# Fitting a helical minibinder to a cyclic nucleotide-binding domain-containing protein

The site on this target, a cyclic nucleotide-binding domain-containing protein from Planctomycetota, posed a problem of mixed chemistry. Aromatic and aliphatic side chains on its strands lay beside charged residues and a polar loop, so a binder had to cover nonpolar surface while compensating for the water it displaced from polar groups.

Target sequence: MKVELVRAELQRLLRQSPFRTFIITLKGGERAIIEHPENVAWDPRPGSSSDFYVLTGSLRLFSTFADVSSVAILSGGGDVPGEAIAE

Starting binder, 93 residues: SAKEIIERIINIVSGQIEETEQELEEAGGKSKELKKEIEISKQALELLRKMAKGEFTKKDEKKLKKLAKLADSVPPRKTGGLLPTAFAALLSQ

Structure prediction before any mutation:
Amino acid sequence: MKVELVRAELQRLLRQSPFRTFIITLKGGERAIIEHPENVAWDPRPGSSSDFYVLTGSLRLFSTFADVSSVAILSGGGDVPGEAIAE
Amino acid sequence: SAKEIIERIINIVSGQIEETEQELEEAGGKSKELKKEIEISKQALELLRKMAKGEFTKKDEKKLKKLAKLADSVPPRKTGGLLPTAFAALLSQ
Repeated sequence: MKVELVRAELQRLLRQSPFRTFIITLKGGERAIIEHPENVAWDPRPGSSSDFYVLTGSLRLFSTFADVSSVAILSGGGDVPGEAIAE
Repeated sequence: SAKEIIERIINIVSGQIEETEQELEEAGGKSKELKKEIEISKQALELLRKMAKGEFTKKDEKKLKKLAKLADSVPPRKTGGLLPTAFAALLSQ
């Protein structure tokens, strides 16, 4: 998945109201369940690295957007993969 | 290493603060939400720097937990993917 698309999708999901739990799946098969906007962080400055950090009660993961294979909404909208659309 | 990971997180938080300060300036200095986000993030950054130096105390841990609660009151809508307080939840256990 292109880095720009992953970043934009994560940004959109983190800003949704109400917040919907989503899952980041890495190319190695590792999955991160994101239940709160503060669980994911990256440097937003133009030209910064594509690194991001996931911090949950059970997971501390440092990765890059390039390693993301998919992002999917878990609750309610889990039937609409790839994009969360407000109704 | 743990120190190297913490230093990378410090760099991320520093970038988030800089971007949020630019957004506040573009808003004429008039956003309570951006001001609160900046303040919380700067305090978290100070605690992260203490952690990287091996100077993190139980008092600092209590302060980080308070920051995590304050961060819950700040909606992330203006900063997009900026998560200046994600590390405040690090010690929520």

All structures and binding outcomes here were computed rather than measured. Each variant was made from the best design so far, called the template, and compared with it.

## L82A

The L82A variant had a predicted affinity similar to that of the starting design, which remained the template. That design could not be placed reliably on the target, and the new alanine in helix 4 made no consistent contact.

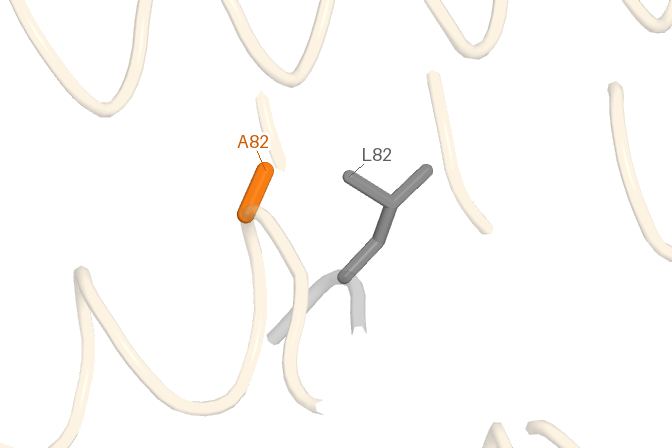
L82A, with the old binder laid onto the new pose, the old side chain gray and the new one orange; target residues, blue in close-ups, are too distant to be drawn here. Each close-up shows one of several predicted models, with close polar atoms joined by dashes; a bond that most other predictions lack is treated as absent in the text.

## Q16E

With Q16E present, the binder's hold was predicted to loosen. The substitution turned a neutral amide in helix 1 into a carboxylate, but neither design had a dependable pose from which to explain the loss.

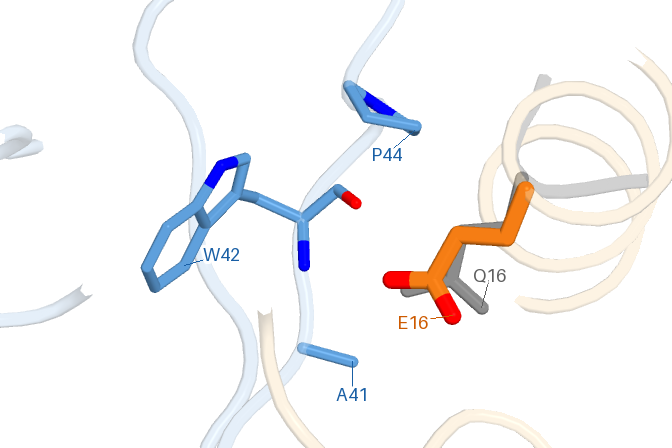
Q16E with target residues A41, W42 and P44.

## I12R

Against the template, the I12R variant was predicted to bind more weakly. A long, charged side chain replaced a hydrophobic one in helix 1. That could be costly wherever burial is needed, although both placements were too uncertain to show a cause.

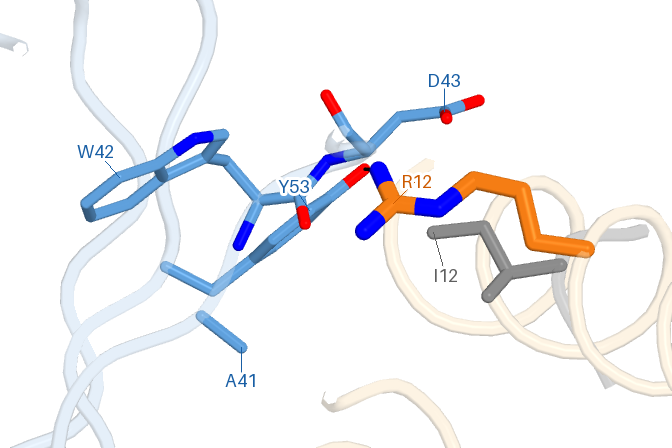
I12R with target A41, W42, D43 and Y53, the old binder laid onto the new pose.

## K78E and F87L

The variant carrying K78E and F87L was predicted to be about as good a binder as the template, and was not kept. Reversing a loop charge and removing a ring from helix 4 left the binding mode unresolved.

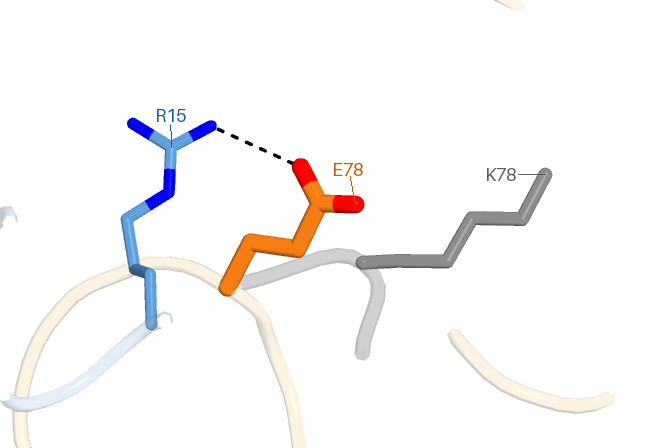
K78E with target R15, the old binder laid onto the new pose.

## R8F and N11D

For R8F with N11D, computed affinity was similar, and the template stayed. Helix 1 lost a positive charge and gained a ring and an acid, still without a trustworthy pose.

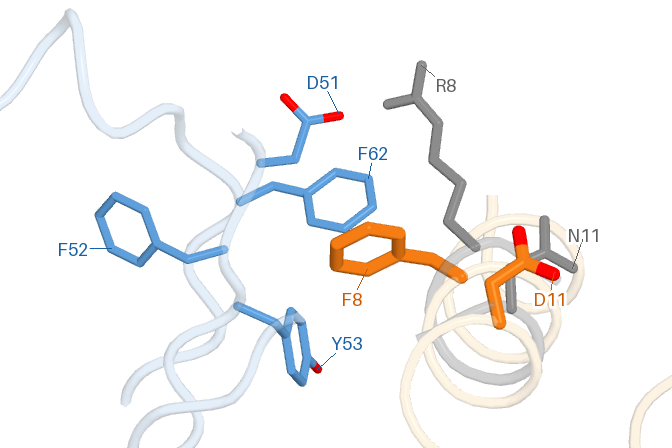
R8F and N11D with target D51, F52, Y53 and F62.

## T85F

With T85F, the predicted hold tightened greatly, and this variant became the template. The threonine design had never docked convincingly, whereas F85, in helix 4, settled against target A41 and Y53. Alanine's small side chain leaves room for a ring, and tyrosine offers an aromatic partner, so the phenylalanine probably supplied a hydrophobic anchor that the small, polar threonine could not.

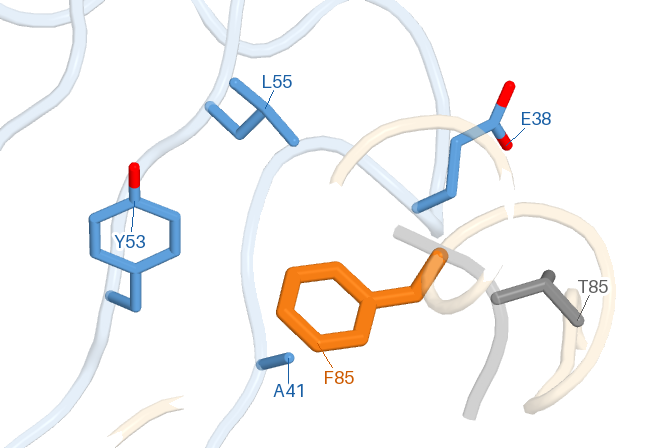
T85F with target E38, A41, Y53 and L55.

## N11E and G15S

The variant combining N11E and G15S bound far more weakly than the new template in the predictions. In helix 1, N11 had made a backbone hydrogen bond with target R45, while G15 had grazed the target loop at D43, P44 and R45. Afterwards no reliable pose remained. Serine may have crowded the loop, or glutamate may have repelled target D43; the pair could not separate these effects.

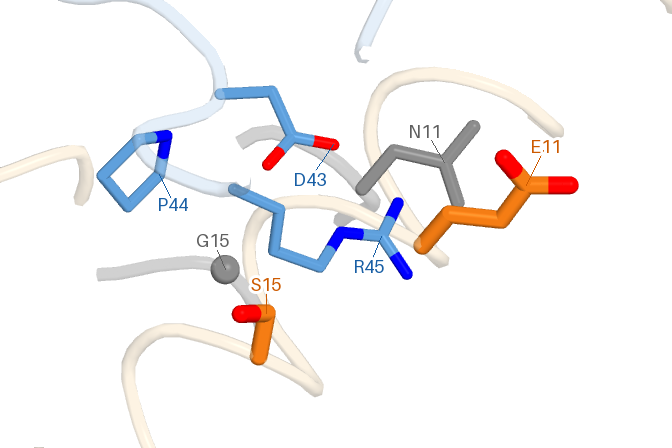
G15S and N11E with target D43, P44 and R45.

## R8I

The R8I variant was a worse predicted binder than the template. R8, in helix 1, had formed a salt bridge with target D51 and leaned on target F62. Isoleucine kept the F62 contact but could not pair with the acid, which likely contributed to the loss. Binder I12 also lost contact with F62, and binder N11 exchanged its backbone hydrogen bond with target R45 for another hydrogen bond to that residue.

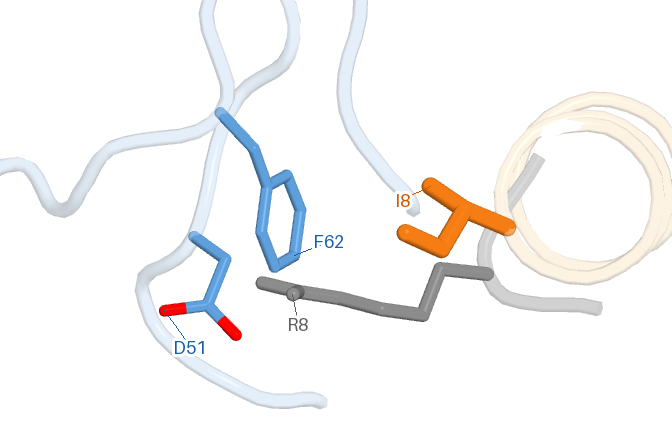
R8I with target D51 and F62.

## E18M

E18M lowered predicted affinity relative to the template. The helix 1 glutamate had both lain against target R45 and formed a salt bridge with it. Methionine preserved only the packing, suggesting that the charge pairing mattered here.

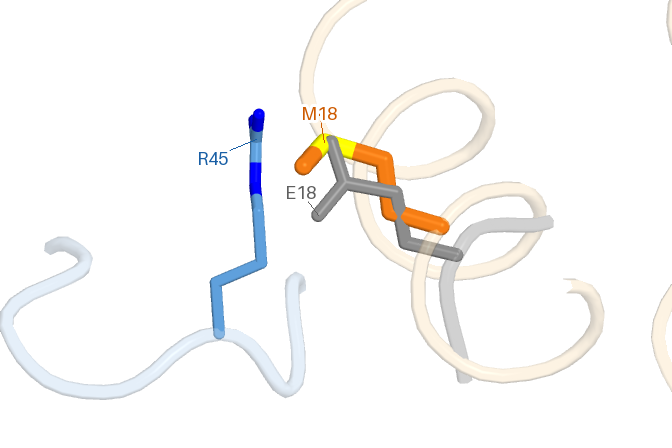
E18M with target R45.

## K78Q and G80M

With K78Q and G80M present, the modelled hold loosened sharply. In this binder loop, K78 had made no lasting contact and G80 had just brushed target P37; the variant had no well-defined pose. Losing glycine's small size or backbone freedom was a plausible cause, but neither substitution was tested alone.

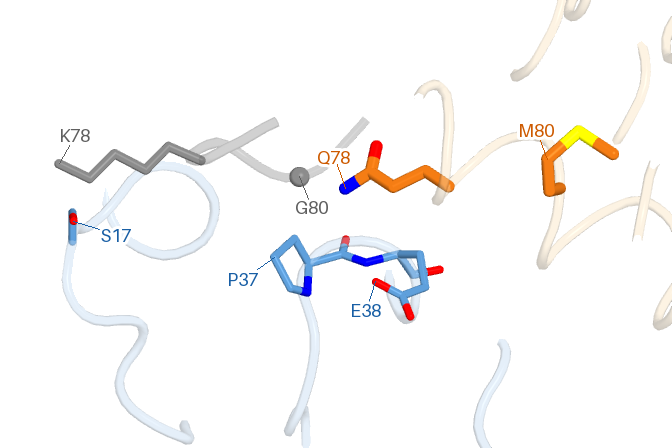
K78Q and G80M with target S17, P37 and E38, the variant laid onto the earlier design's pose.

## P84Y

Compared with the template, the P84Y variant was expected to bind far more weakly. P84, in helix 4, had rested against target E38, and with tyrosine the binder could no longer be placed with confidence. The large ring may not have fitted where the compact proline had.

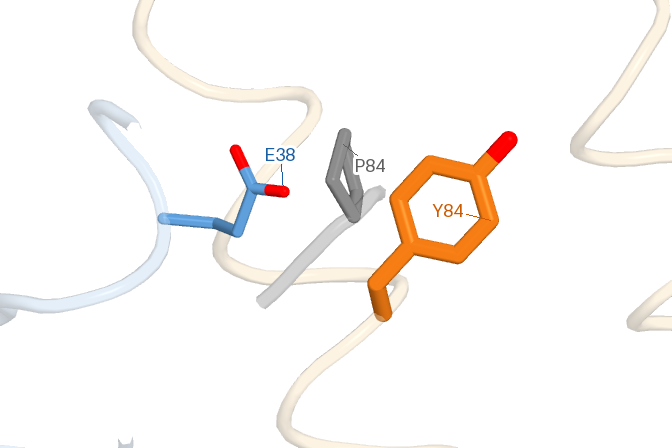
P84Y with target E38, the variant laid onto the earlier design's pose.

## N11A

The N11A variant was about as good a predicted binder as the template, which kept its asparagine. Alanine retained the backbone hydrogen bond with target R45, so the amide side chain at this helix 1 position appeared dispensable in this template.

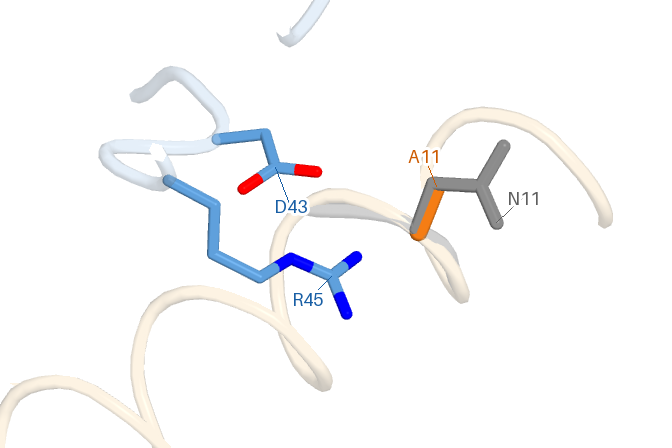
N11A with target D43 and R45.

## P84V

For P84V, predicted affinity was far lower. Valine still touched target E38 as proline had, but the pose shifted, bringing binder K78 against target R15 and binder T79 against target W42. These new contacts evidently did not compensate. Since both valine and tyrosine fared badly, proline's particular shape or its constraint on the helix 4 backbone probably mattered beyond size alone.

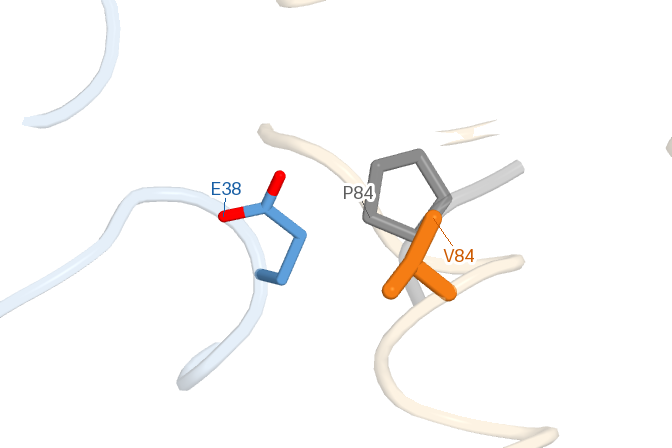
P84V with target E38.

## A88W

With A88W, the hold was predicted to loosen. The helix 4 alanine had only skimmed target L55. Tryptophan hydrogen-bonded to that residue's backbone and spread over target L55, T56 and G57, while binder S92 also reached L55. The added contacts did not explain the loss, though accommodating so large a ring may have carried a cost.

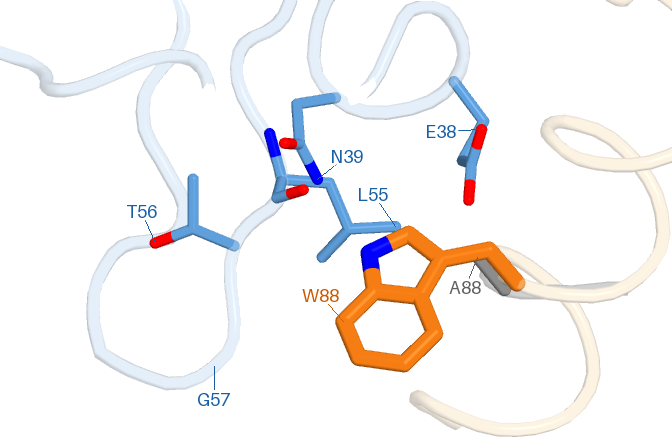
A88W with target E38, N39, L55, T56 and G57.

## E19M and E26R

The variant with E19M and E26R, both in helix 1, was predicted to bind more tightly and became the template. E19 had contacted target P44; methionine extended across both P44 and R45, and binder N11 gained hydrogen bonds to target D43 and R45. A flexible, nonpolar side chain should suit a proline ring and an arginine's aliphatic stem. Position 26 had no persistent contact before or after, but its charge reversal could have acted at a distance, so the gain belonged to the pair.

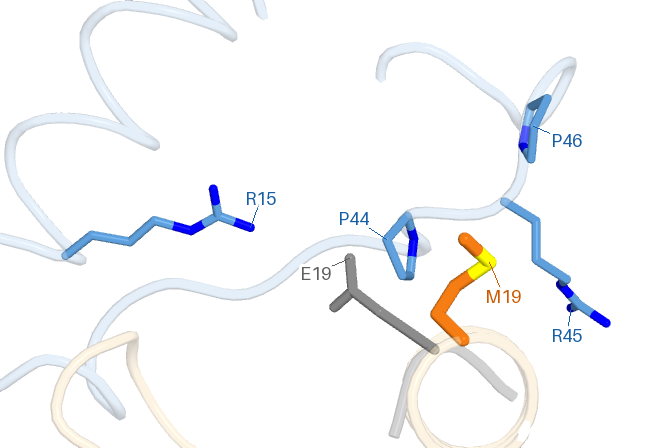
E19M with target R15, P44, R45 and P46.

## G15R and A88E

Together, G15R and A88E made a far worse predicted binder than the template. G15 had lightly touched target D43, P44 and R45, as A88 had target E38 and L55, and the variant lost any dependable pose. Arginine might have crowded the loop, and glutamate might have repelled target E38. Either or both could have been responsible.

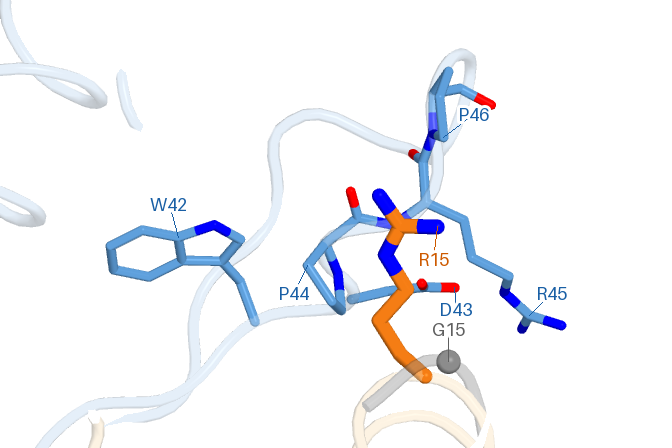
G15R with target W42, D43, P44, R45 and P46, the variant laid onto the earlier design's pose.

## G81N

The G81N variant had higher predicted affinity than the template and was carried forward. The glycine in helix 4 had made no regular contact. Asparagine hydrogen-bonded to the backbone of target P37 and V40 and sat against P37, so its short amide probably helped by satisfying exposed main-chain groups.

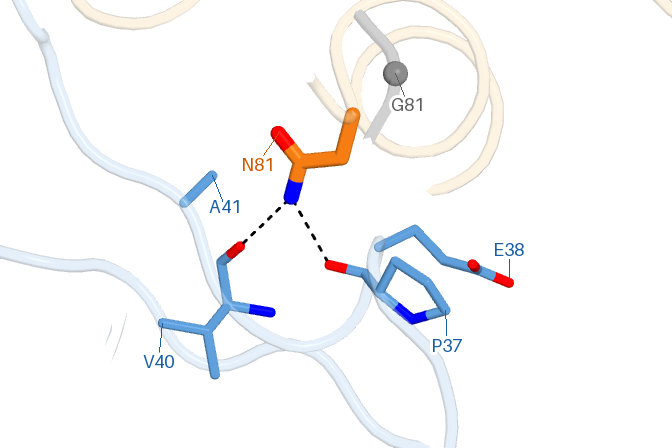
G81N with target P37, E38, V40 and A41.

## E19M, E26R, G81N and T85F together

The best design carried E19M, E26R, G81N and T85F. It was predicted to bind far better than the starting design, with a confidently modelled interface built from helices 1 and 4.

Final sequence: SAKEIIERIINIVSGQIEMTEQELERAGGKSKELKKEIEISKQALELLRKMAKGEFTKKDEKKLKKLAKLADSVPPRKTGNLLPFAFAALLSQ

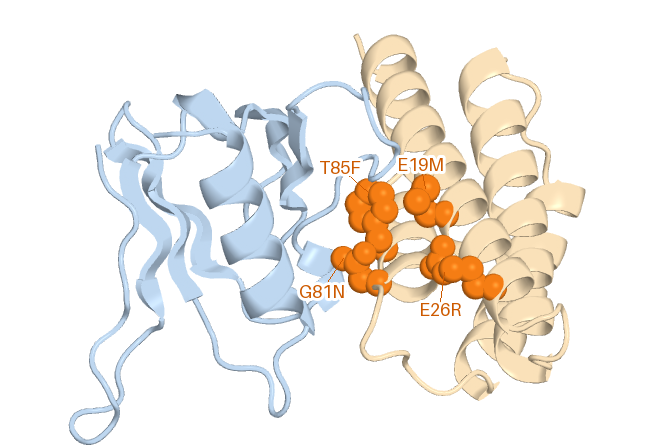
The whole final complex, with the target pale blue, the binder pale orange and side chains that differ from the start as orange spheres.

On helix 4, the predictions favored phenylalanine at 85, against target E38, A41 and Y53; introducing it gave the largest gain. They also favored proline at 84 against target E38, and asparagine at 81 to bond with the target backbone. A small A88 lay against target E38, and S92 made a backbone hydrogen bond with target R60.

On helix 1, they favored complementary charges, with R8 paired to target D51 and E18 to target R45. Hydrophobic side chains covered the nearby surface: I9 on target Y53, I12 on target A41, W42 and F62, and M19, introduced alongside R26, on target P44 and R45. The amide of Q16 bonded to the backbone of target W42. In hindsight, these contacts may explain why charges at 12 and 16 fared poorly. N11 bonded to target D43 and R45, although alanine had served as well in an earlier template.

The predictions argued against removing the salt bridges, replacing P84 or putting a bulky ring at 88. Keeping glycine at 15 and 80 also looked prudent, though those positions were only ever changed alongside another substitution.